# Mutating a nanobody against Paenibacillus mucilaginosus ferredoxin

Target ferredoxin: MITLKGRQGSKTVEPETGFTIVDMALKHGVEWGFSCLRGTCSRCRCQVVEGAEHLSAPTDEELDNLGDEEIEEGFRLGCQATVRSAGAVTIVHKPYF

Starting nanobody, numbered sequentially along the chain: QVQLVESGGGLVQAGDSLRLSCAASGRTSDIRALGWFRQAPGKERERVASINILSGSTDYADSVKGRFTISRDNAKRTLYLQMNTLKPEDTAVYYCAASYYYDALYWGQGTQVTVSS

This is the structural model for those sequences.
């Protein structure tokens, strides 16, 4: 089960392999910020507080825009992070603004 | 912490340009993003533009895209907003904002921009 904590509320949903975090938020009606979907605007920035092992590895765009320190603290870009396996995951939308 | 002081606001006519400045002082090393927000009377504060400190990537609200340009001068610790082709609907108090690594947001006092038709 994946818990998506968005701007106006949260939902716990079934994991869907191959979906980005933004894809899942949109499918299940969780308000989540995004604009470019290319990992450059950071509107989709989020923090993985549980279950990072069930998500894809950080992309070059994520490293460029978040940096190593944020990545080590579990920050991801929701348009880049993809579900790769089933398991408990908790993700909180945390845009810079 | 950080102190943010905006300047450059004023009264202009539609079609004019104006450049806002935001001087940052104090503890600036942990800032991850800088931005401009605005608030018109009776409206919620809205994001206008932002810049990622690490990558330099910029982001704009649709209403200002192509007209406004955010930039910064690291040596002077100054954030800028170049506002071209101003419209009466751009009238607002403009705020500089800084976002830190751990979700702390800091705001300036604001500078008034008034665009007459």
């Amino acid at each position: 089960m994946i818990t998506l904590k968005g701007r106006q509320g949260s939902k716990t949903v079934e994991p869907e392999t191959g979906f980005t975090i933004v894809d899942m938020a949109l499918k299940h009606g969780v308000e989540w910020g995004f604009s470019c979907l290319r990992g450059t605007c950071s509107r989709c920035r989020c923090q993985v507080v549980e279950g990072a092992e069930h998500l894809s590895a950080p992309t070059d765009e994520e490293l460029d825009n978040l940096g190593d320190e944020e990545i080590e603290e579990g920050f991801r870009l929701g348009c880049q992070a993809t579900v790769r396996s089933a398991g408990a995951v908790t993700i909180v939308h945390k845009p810079y603004f | 912490q950080v102190q943010l002081v905006e300047s450059g606001g004023g009264l202009v006519q539609a079609g004019d340009s104006l450049r806002l400045s935001c001087a940052a002082s104090g503890r600036t090393s942990d800032i991850r993003a800088l931005g401009w927000f605005r608030q018109a009377p009776g409206k919620e504060r809205e994001r206008v533009a932002s810049i990622n400190i690490l990558s330099g990537s910029t982001d704009y609200a649709d209403s200002v895209k192509g007209r406004f340009t955010i930039s910064r001068d690291n040596a002077k610790r100054t954030l800028y907003l170049q506002m071209n082709t101003l419209k009466p609907e751009d009238t607002a108090v403009y705020y500089c904002a800084a976002s830190y690594y751990y979700d702390a947001l800091y705001w300036g006092q604001g500078t008034q921009v008034t665009v007459s038709s």

All structures and binding outcomes were computed, not measured.

## Trial 1: A97F and Y101H

Under A97F and Y101H, predicted binding was worse than for the starting design, the initial incumbent. In CDR3, A97 had packed against target F97, and Y101 against target E69, E70, E73 and F75. Phenylalanine may have crowded the first site, or histidine covered the second poorly, but the variant gave no reliable pose to check.

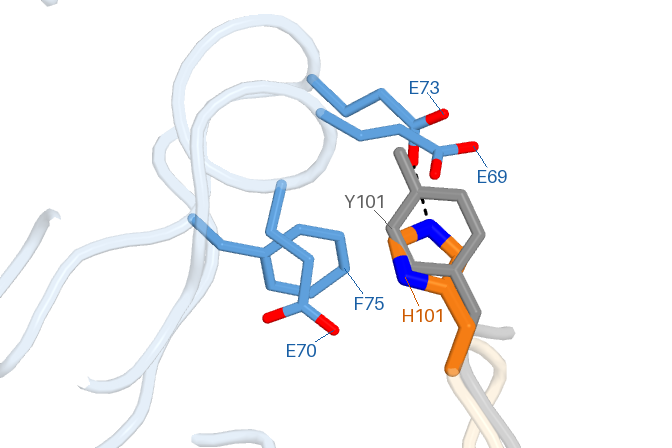
Y101H near target E69, E70, E73 and F75, with the old side chain gray, the new one orange and target residues blue. In every panel, a dashed line is a polar contact in that particular model; some don't hold up in repeat predictions, and the text doesn't count them.

## Trial 2: D59N and Y101L

For the binder carrying D59N and Y101L, predicted association was disfavored relative to the incumbent. D59, in CDR2, had formed a salt bridge with target R43, which neutral asparagine cannot do. Leucine also removed the aromatic ring at binder position 101. The pose was uncertain, and either mutation could have been responsible.

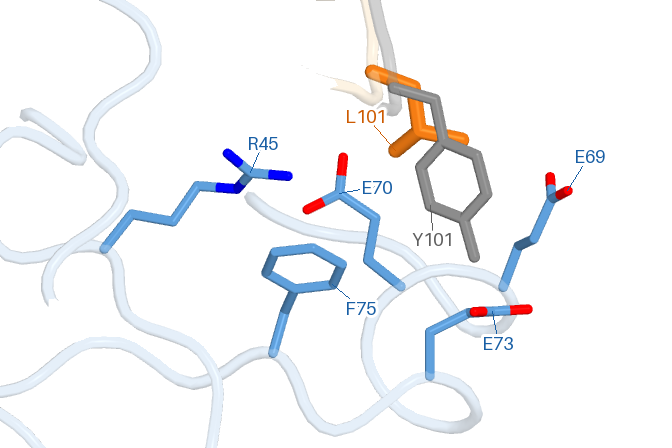
Y101L near target R45, E69, E70, E73 and F75.

## Trial 3: S55R and S99L

Where S55R and S99L were made, predicted affinity fell sharply. S55, in CDR2, had hydrogen-bonded to target N65. S99, in CDR3, had packed against target Y96 and F97 and bonded to the backbone of the former. No dependable pose emerged, but both replacements were larger, suggesting crowding.

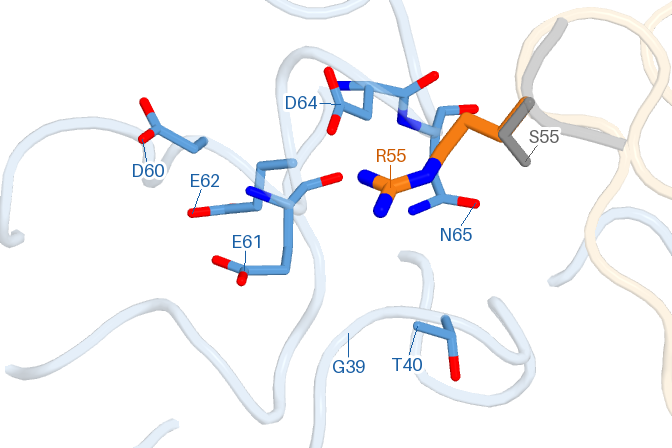
S55R, overlaid on the incumbent's pose, near target T40, D64 and N65.

## Trial 4: S55Y and Y102R

With S55Y and Y102R, predicted binding came out much weaker than for the incumbent. Y102, in CDR3, had only grazed target E73, so the likelier cause was a bulky ring replacing the serine beside target N65. The complex could not be modelled reliably enough to confirm this.

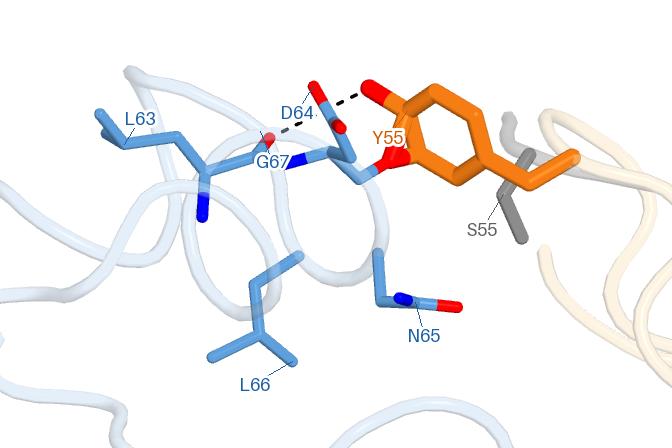
S55Y beside target L63 through G67.

## Trial 5: N52H and D59Y

N52H and D59Y left the binder's predicted hold looser than the incumbent's. N52, in CDR2, had hydrogen-bonded to the backbone of target N65, while D59 had packed on target C41 and paired with target R43. Two rings replaced compact polar groups and removed a complementary charge, though the new contacts remained uncertain.

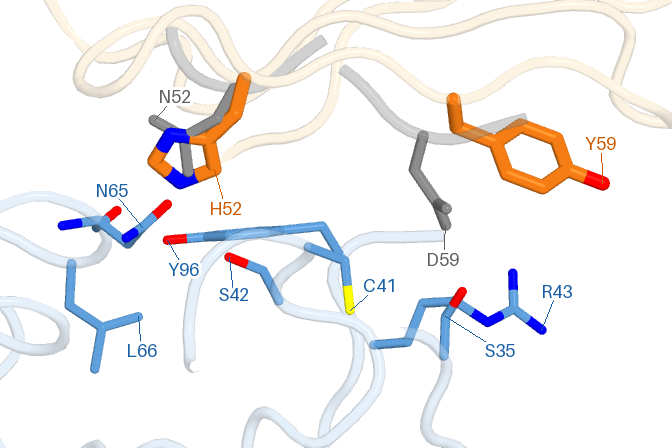
N52H and D59Y near target C41, S42, R43 and N65.

## Trial 6: Y102N and L105P

Under Y102N and L105P, predicted binding was better, and this variant became the incumbent. In CDR3, P105 packed on target F97 as leucine had, while N102 brushed target F75 instead of E73. Binder S57 lost its hydrogen bond to target N65, and binder D103 its salt bridge with target R45. The contacts did not explain the gain, although proline may have usefully stiffened the loop.

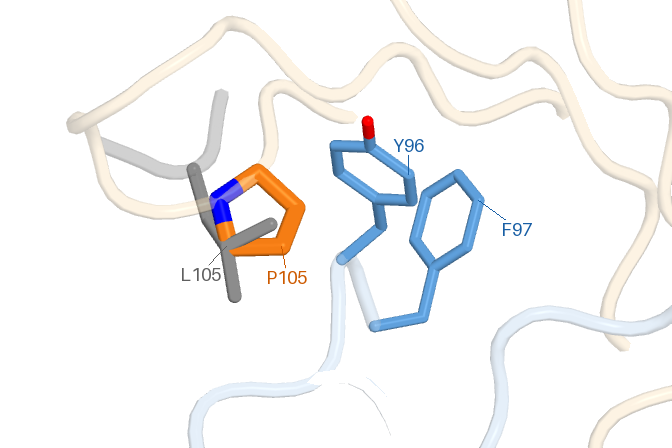
L105P beside target Y96 and F97.

## Trial 7: R32Y and D59W

For the binder carrying R32Y and D59W, predicted association was strongly disfavored relative to the incumbent. R32, in CDR1, had formed salt bridges with target E69 and E70, and D59 with target R43. Uncharged aromatics could replace neither interaction, a plausible reason for the decline, although no trustworthy pose was obtained.

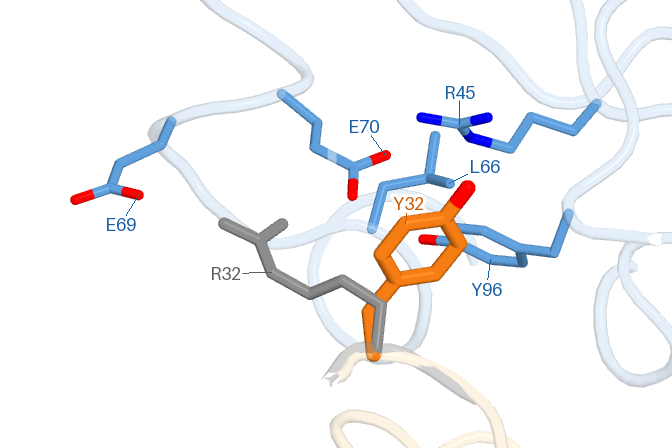
R32Y, overlaid on the incumbent's pose, near target E69, E70 and Y96.

## Trial 8: L54Y and S99I

Where L54Y and S99I were made, predicted affinity dropped steeply, and the pose was unresolved. L54, in CDR2, had only skimmed target D64 through G67, whereas S99 had sat against target Y96 and F97. As in trial 3, a larger side chain at binder position 99 accompanied a large loss, suggesting limited room there.

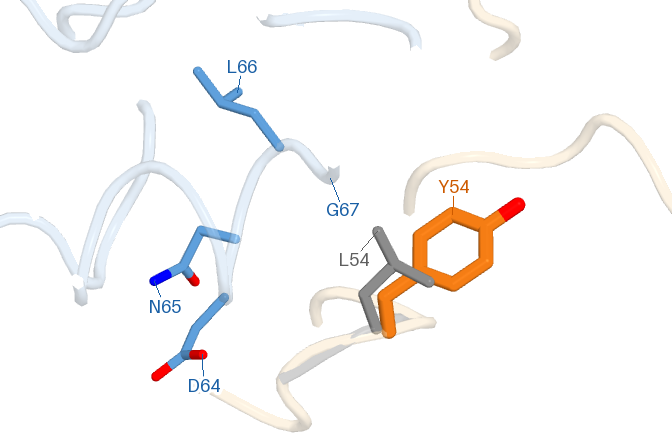
L54Y, overlaid on the incumbent's pose, beside target D64 through G67.

## Trial 9: N52L and L54I

With N52L and L54I, predicted binding came out about equal to that of the incumbent, which was retained. L52 gave up asparagine's hydrogen bond to the target N65 backbone but packed against target S42, N65 and Y96, perhaps in compensation. I54 remained as peripheral as leucine had been.

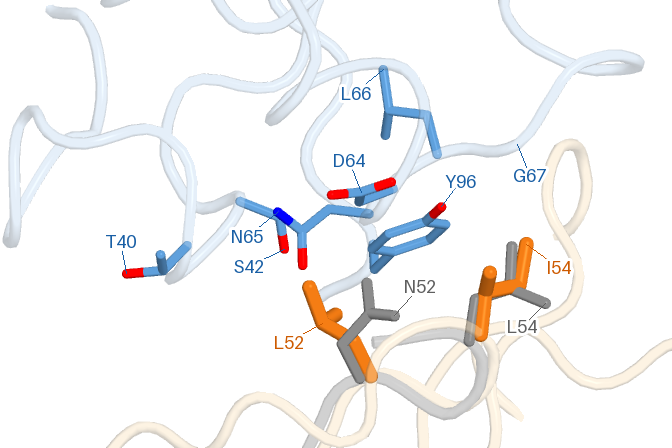
N52L and L54I near target S42, D64 through G67, and Y96.

## Trial 10: G35S and S55P

G35S and S55P left the predicted hold far looser than the incumbent's, with no credible pose. G35, in CDR1, had lain at the edge of target F97, where an added side chain might not fit. Proline removed the binder serine's ability to hydrogen-bond to target N65 and may have distorted CDR2.

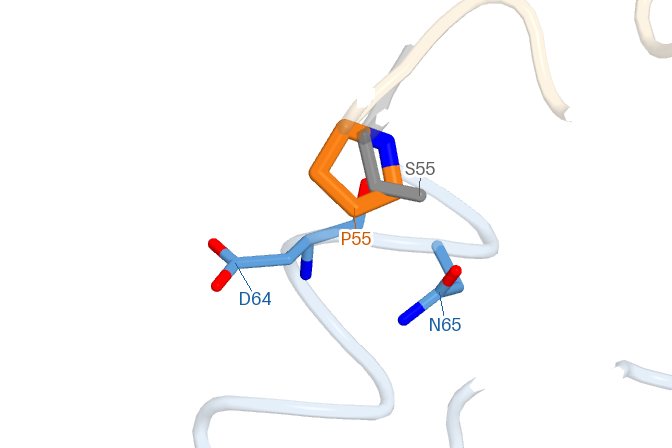
S55P, overlaid on the incumbent's pose, beside target D64 and N65.

## Trial 11: L34W and Y101P

Under L34W and Y101P, predicted binding was essentially unaffected, and the incumbent stayed. W34, in CDR1, grazed target F97 as leucine had. P101 kept a backbone hydrogen bond to target R45 and packing on target E70, but lost tyrosine's contacts with target E73 and F75. Binder N102 took up contacts with both, and binder L54 packed on target L66, possibly offsetting the loss.

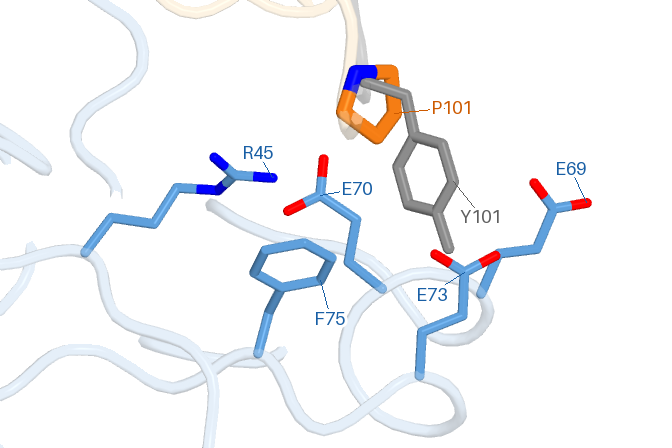
Y101P near target R45, E69, E70, E73 and F75.

## Trial 12: S57N and Y101M

For the binder carrying S57N and Y101M, predicted association was strongly favored, making it the new incumbent. In CDR2, N57 still packed on target T40 and restored the hydrogen bond to target N65, plausibly through its longer reach. M101 lost tyrosine's hydrogen bond to target E73 but kept the backbone bond to target R45, and added target E69 to its packing on E70, E73 and F75. Flexible methionine may have followed this surface better, though the two contributions could not be separated.

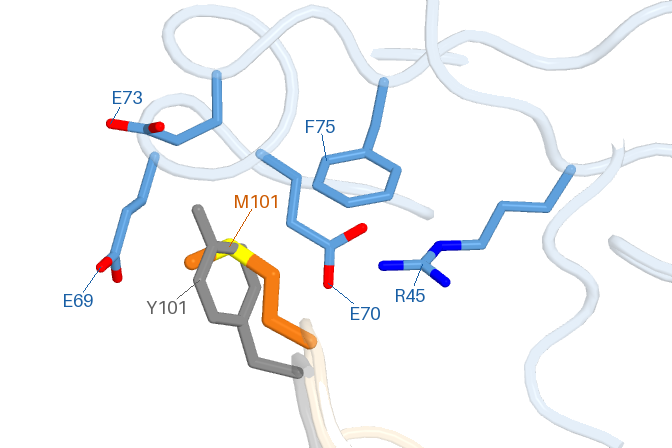
Y101M near target R45, E69, E70, E73 and F75.

## Trial 13: L34F and N57D

Where L34F and N57D were made, predicted affinity slipped. F34 remained marginal to target F97, D57 kept asparagine's contacts with target T40 and N65, and binder Y60 gained a backbone hydrogen bond to target R43. These contacts did not account for the decline. One possibility was the cost of placing a negative charge against neutral partners.

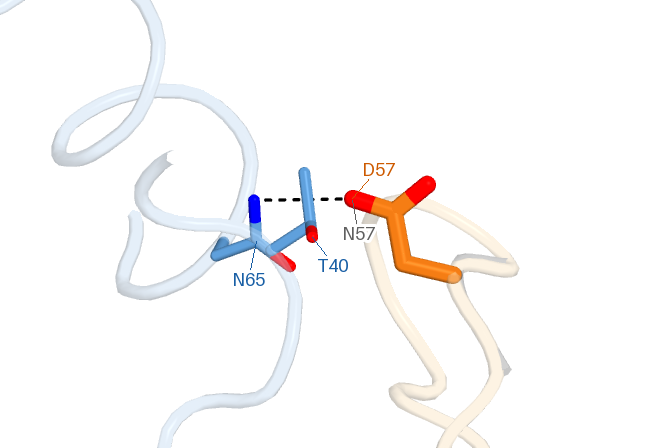
N57D beside target T40 and N65.

## Trial 14: S50V and S99A

With S50V and S99A, predicted binding came out stronger, and the variant replaced the incumbent. V50, in CDR2, packed on target F97 as serine had. A99 kept its packing on target Y96 and F97 while giving up the hydrogen bond to the Y96 backbone. Small nonpolar groups probably suited these rings better than hydroxyls, which are costly to bury.

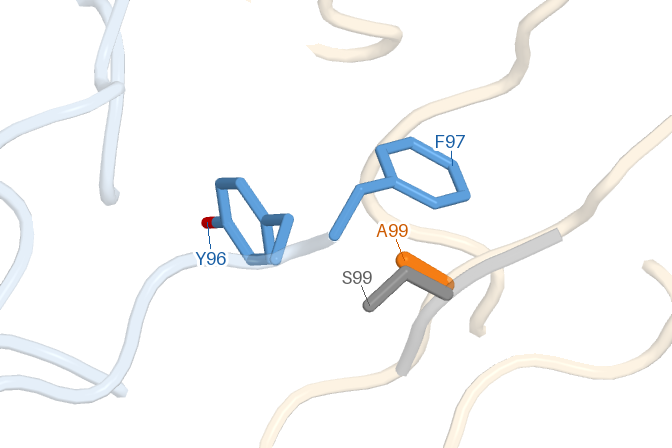
S99A against target Y96 and F97.

## Trial 15: L54R and M101L

L54R and M101L left the predicted hold looser than the incumbent's. R54 gained a hydrogen bond to the target L63 backbone and packed on target D64 and G67. However, L101 lost methionine's contact with target E73, and binder R32 stopped packing on target E70. Branched leucine may have fitted this acidic patch less well, consistent with trial 2.

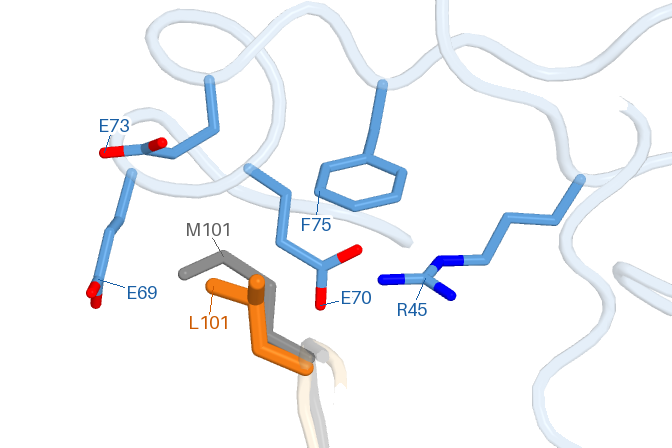
M101L near target R45, E69, E70, E73 and F75.

## Trial 16: V50Q and N52Q

Under V50Q and N52Q, predicted binding was worse. Q50 still packed on target F97 and added a hydrogen bond to the target C41 backbone. Q52 bonded to target S42 but lost its contacts with target N65, while binder S55 stopped packing on target D64. The new bonds apparently did not repay the lost contacts or the added polarity beside the target's ring.

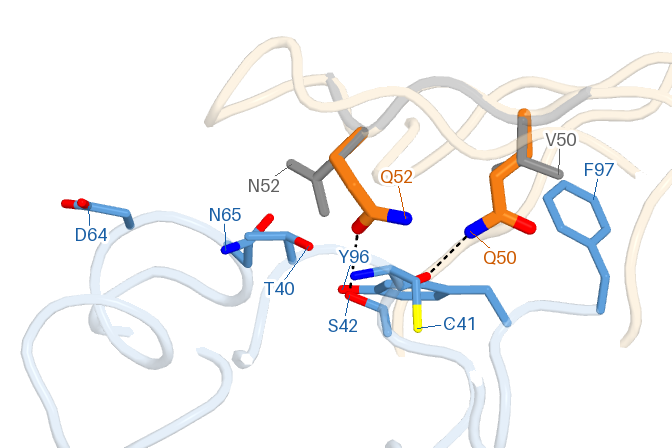
V50Q and N52Q near target C41, S42, N65 and F97.

## What this target wants from a binder

The best design came from trial 14 and carried S50V, S57N, S99A, Y101M, Y102N and L105P. It had a confidently modelled interface and far better predicted binding than the start.

Final nanobody: QVQLVESGGGLVQAGDSLRLSCAASGRTSDIRALGWFRQAPGKERERVAVINILSGNTDYADSVKGRFTISRDNAKRTLYLQMNTLKPEDTAVYYCAAAYMNDAPYWGQGTQVTVSS

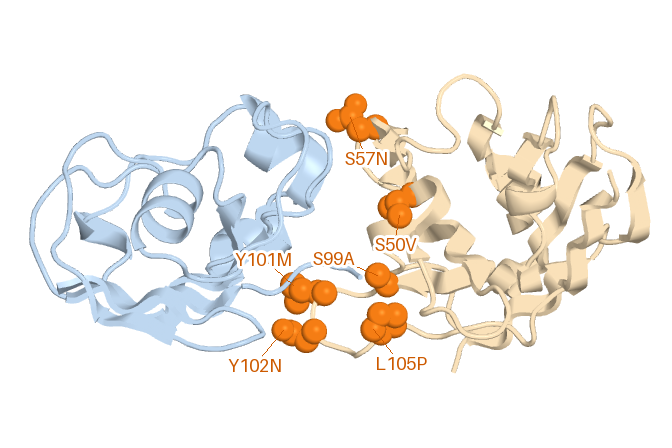
The final complex, with the target pale blue, the binder pale orange and side chains that differ from the start as orange spheres.

The predictions favored a largely nonpolar cradle for target F97, formed by binder A33, F37, V50, A97, A99 and P105. Alanine suited binder position 99, whereas leucine and isoleucine accompanied large losses.

Around target N65, they favored compact, neutral hydrogen-bonding side chains: binder N52, S55 and N57. Leucine was tolerated at position 52, but every variant that replaced S55 fared much worse.

They also favored keeping binder R32 opposite target E69 and E70, and binder D59 opposite target R43. At binder position 101, flexible methionine spanned target E69, E70, E73 and F75, while the backbone bonded to target R45.

Because mutations came in pairs, these individual preferences remained inferences. Overall, the predictions argued against crowding the small-residue sites, removing the salt bridges, or adding hydrogen bonds at the expense of existing packing.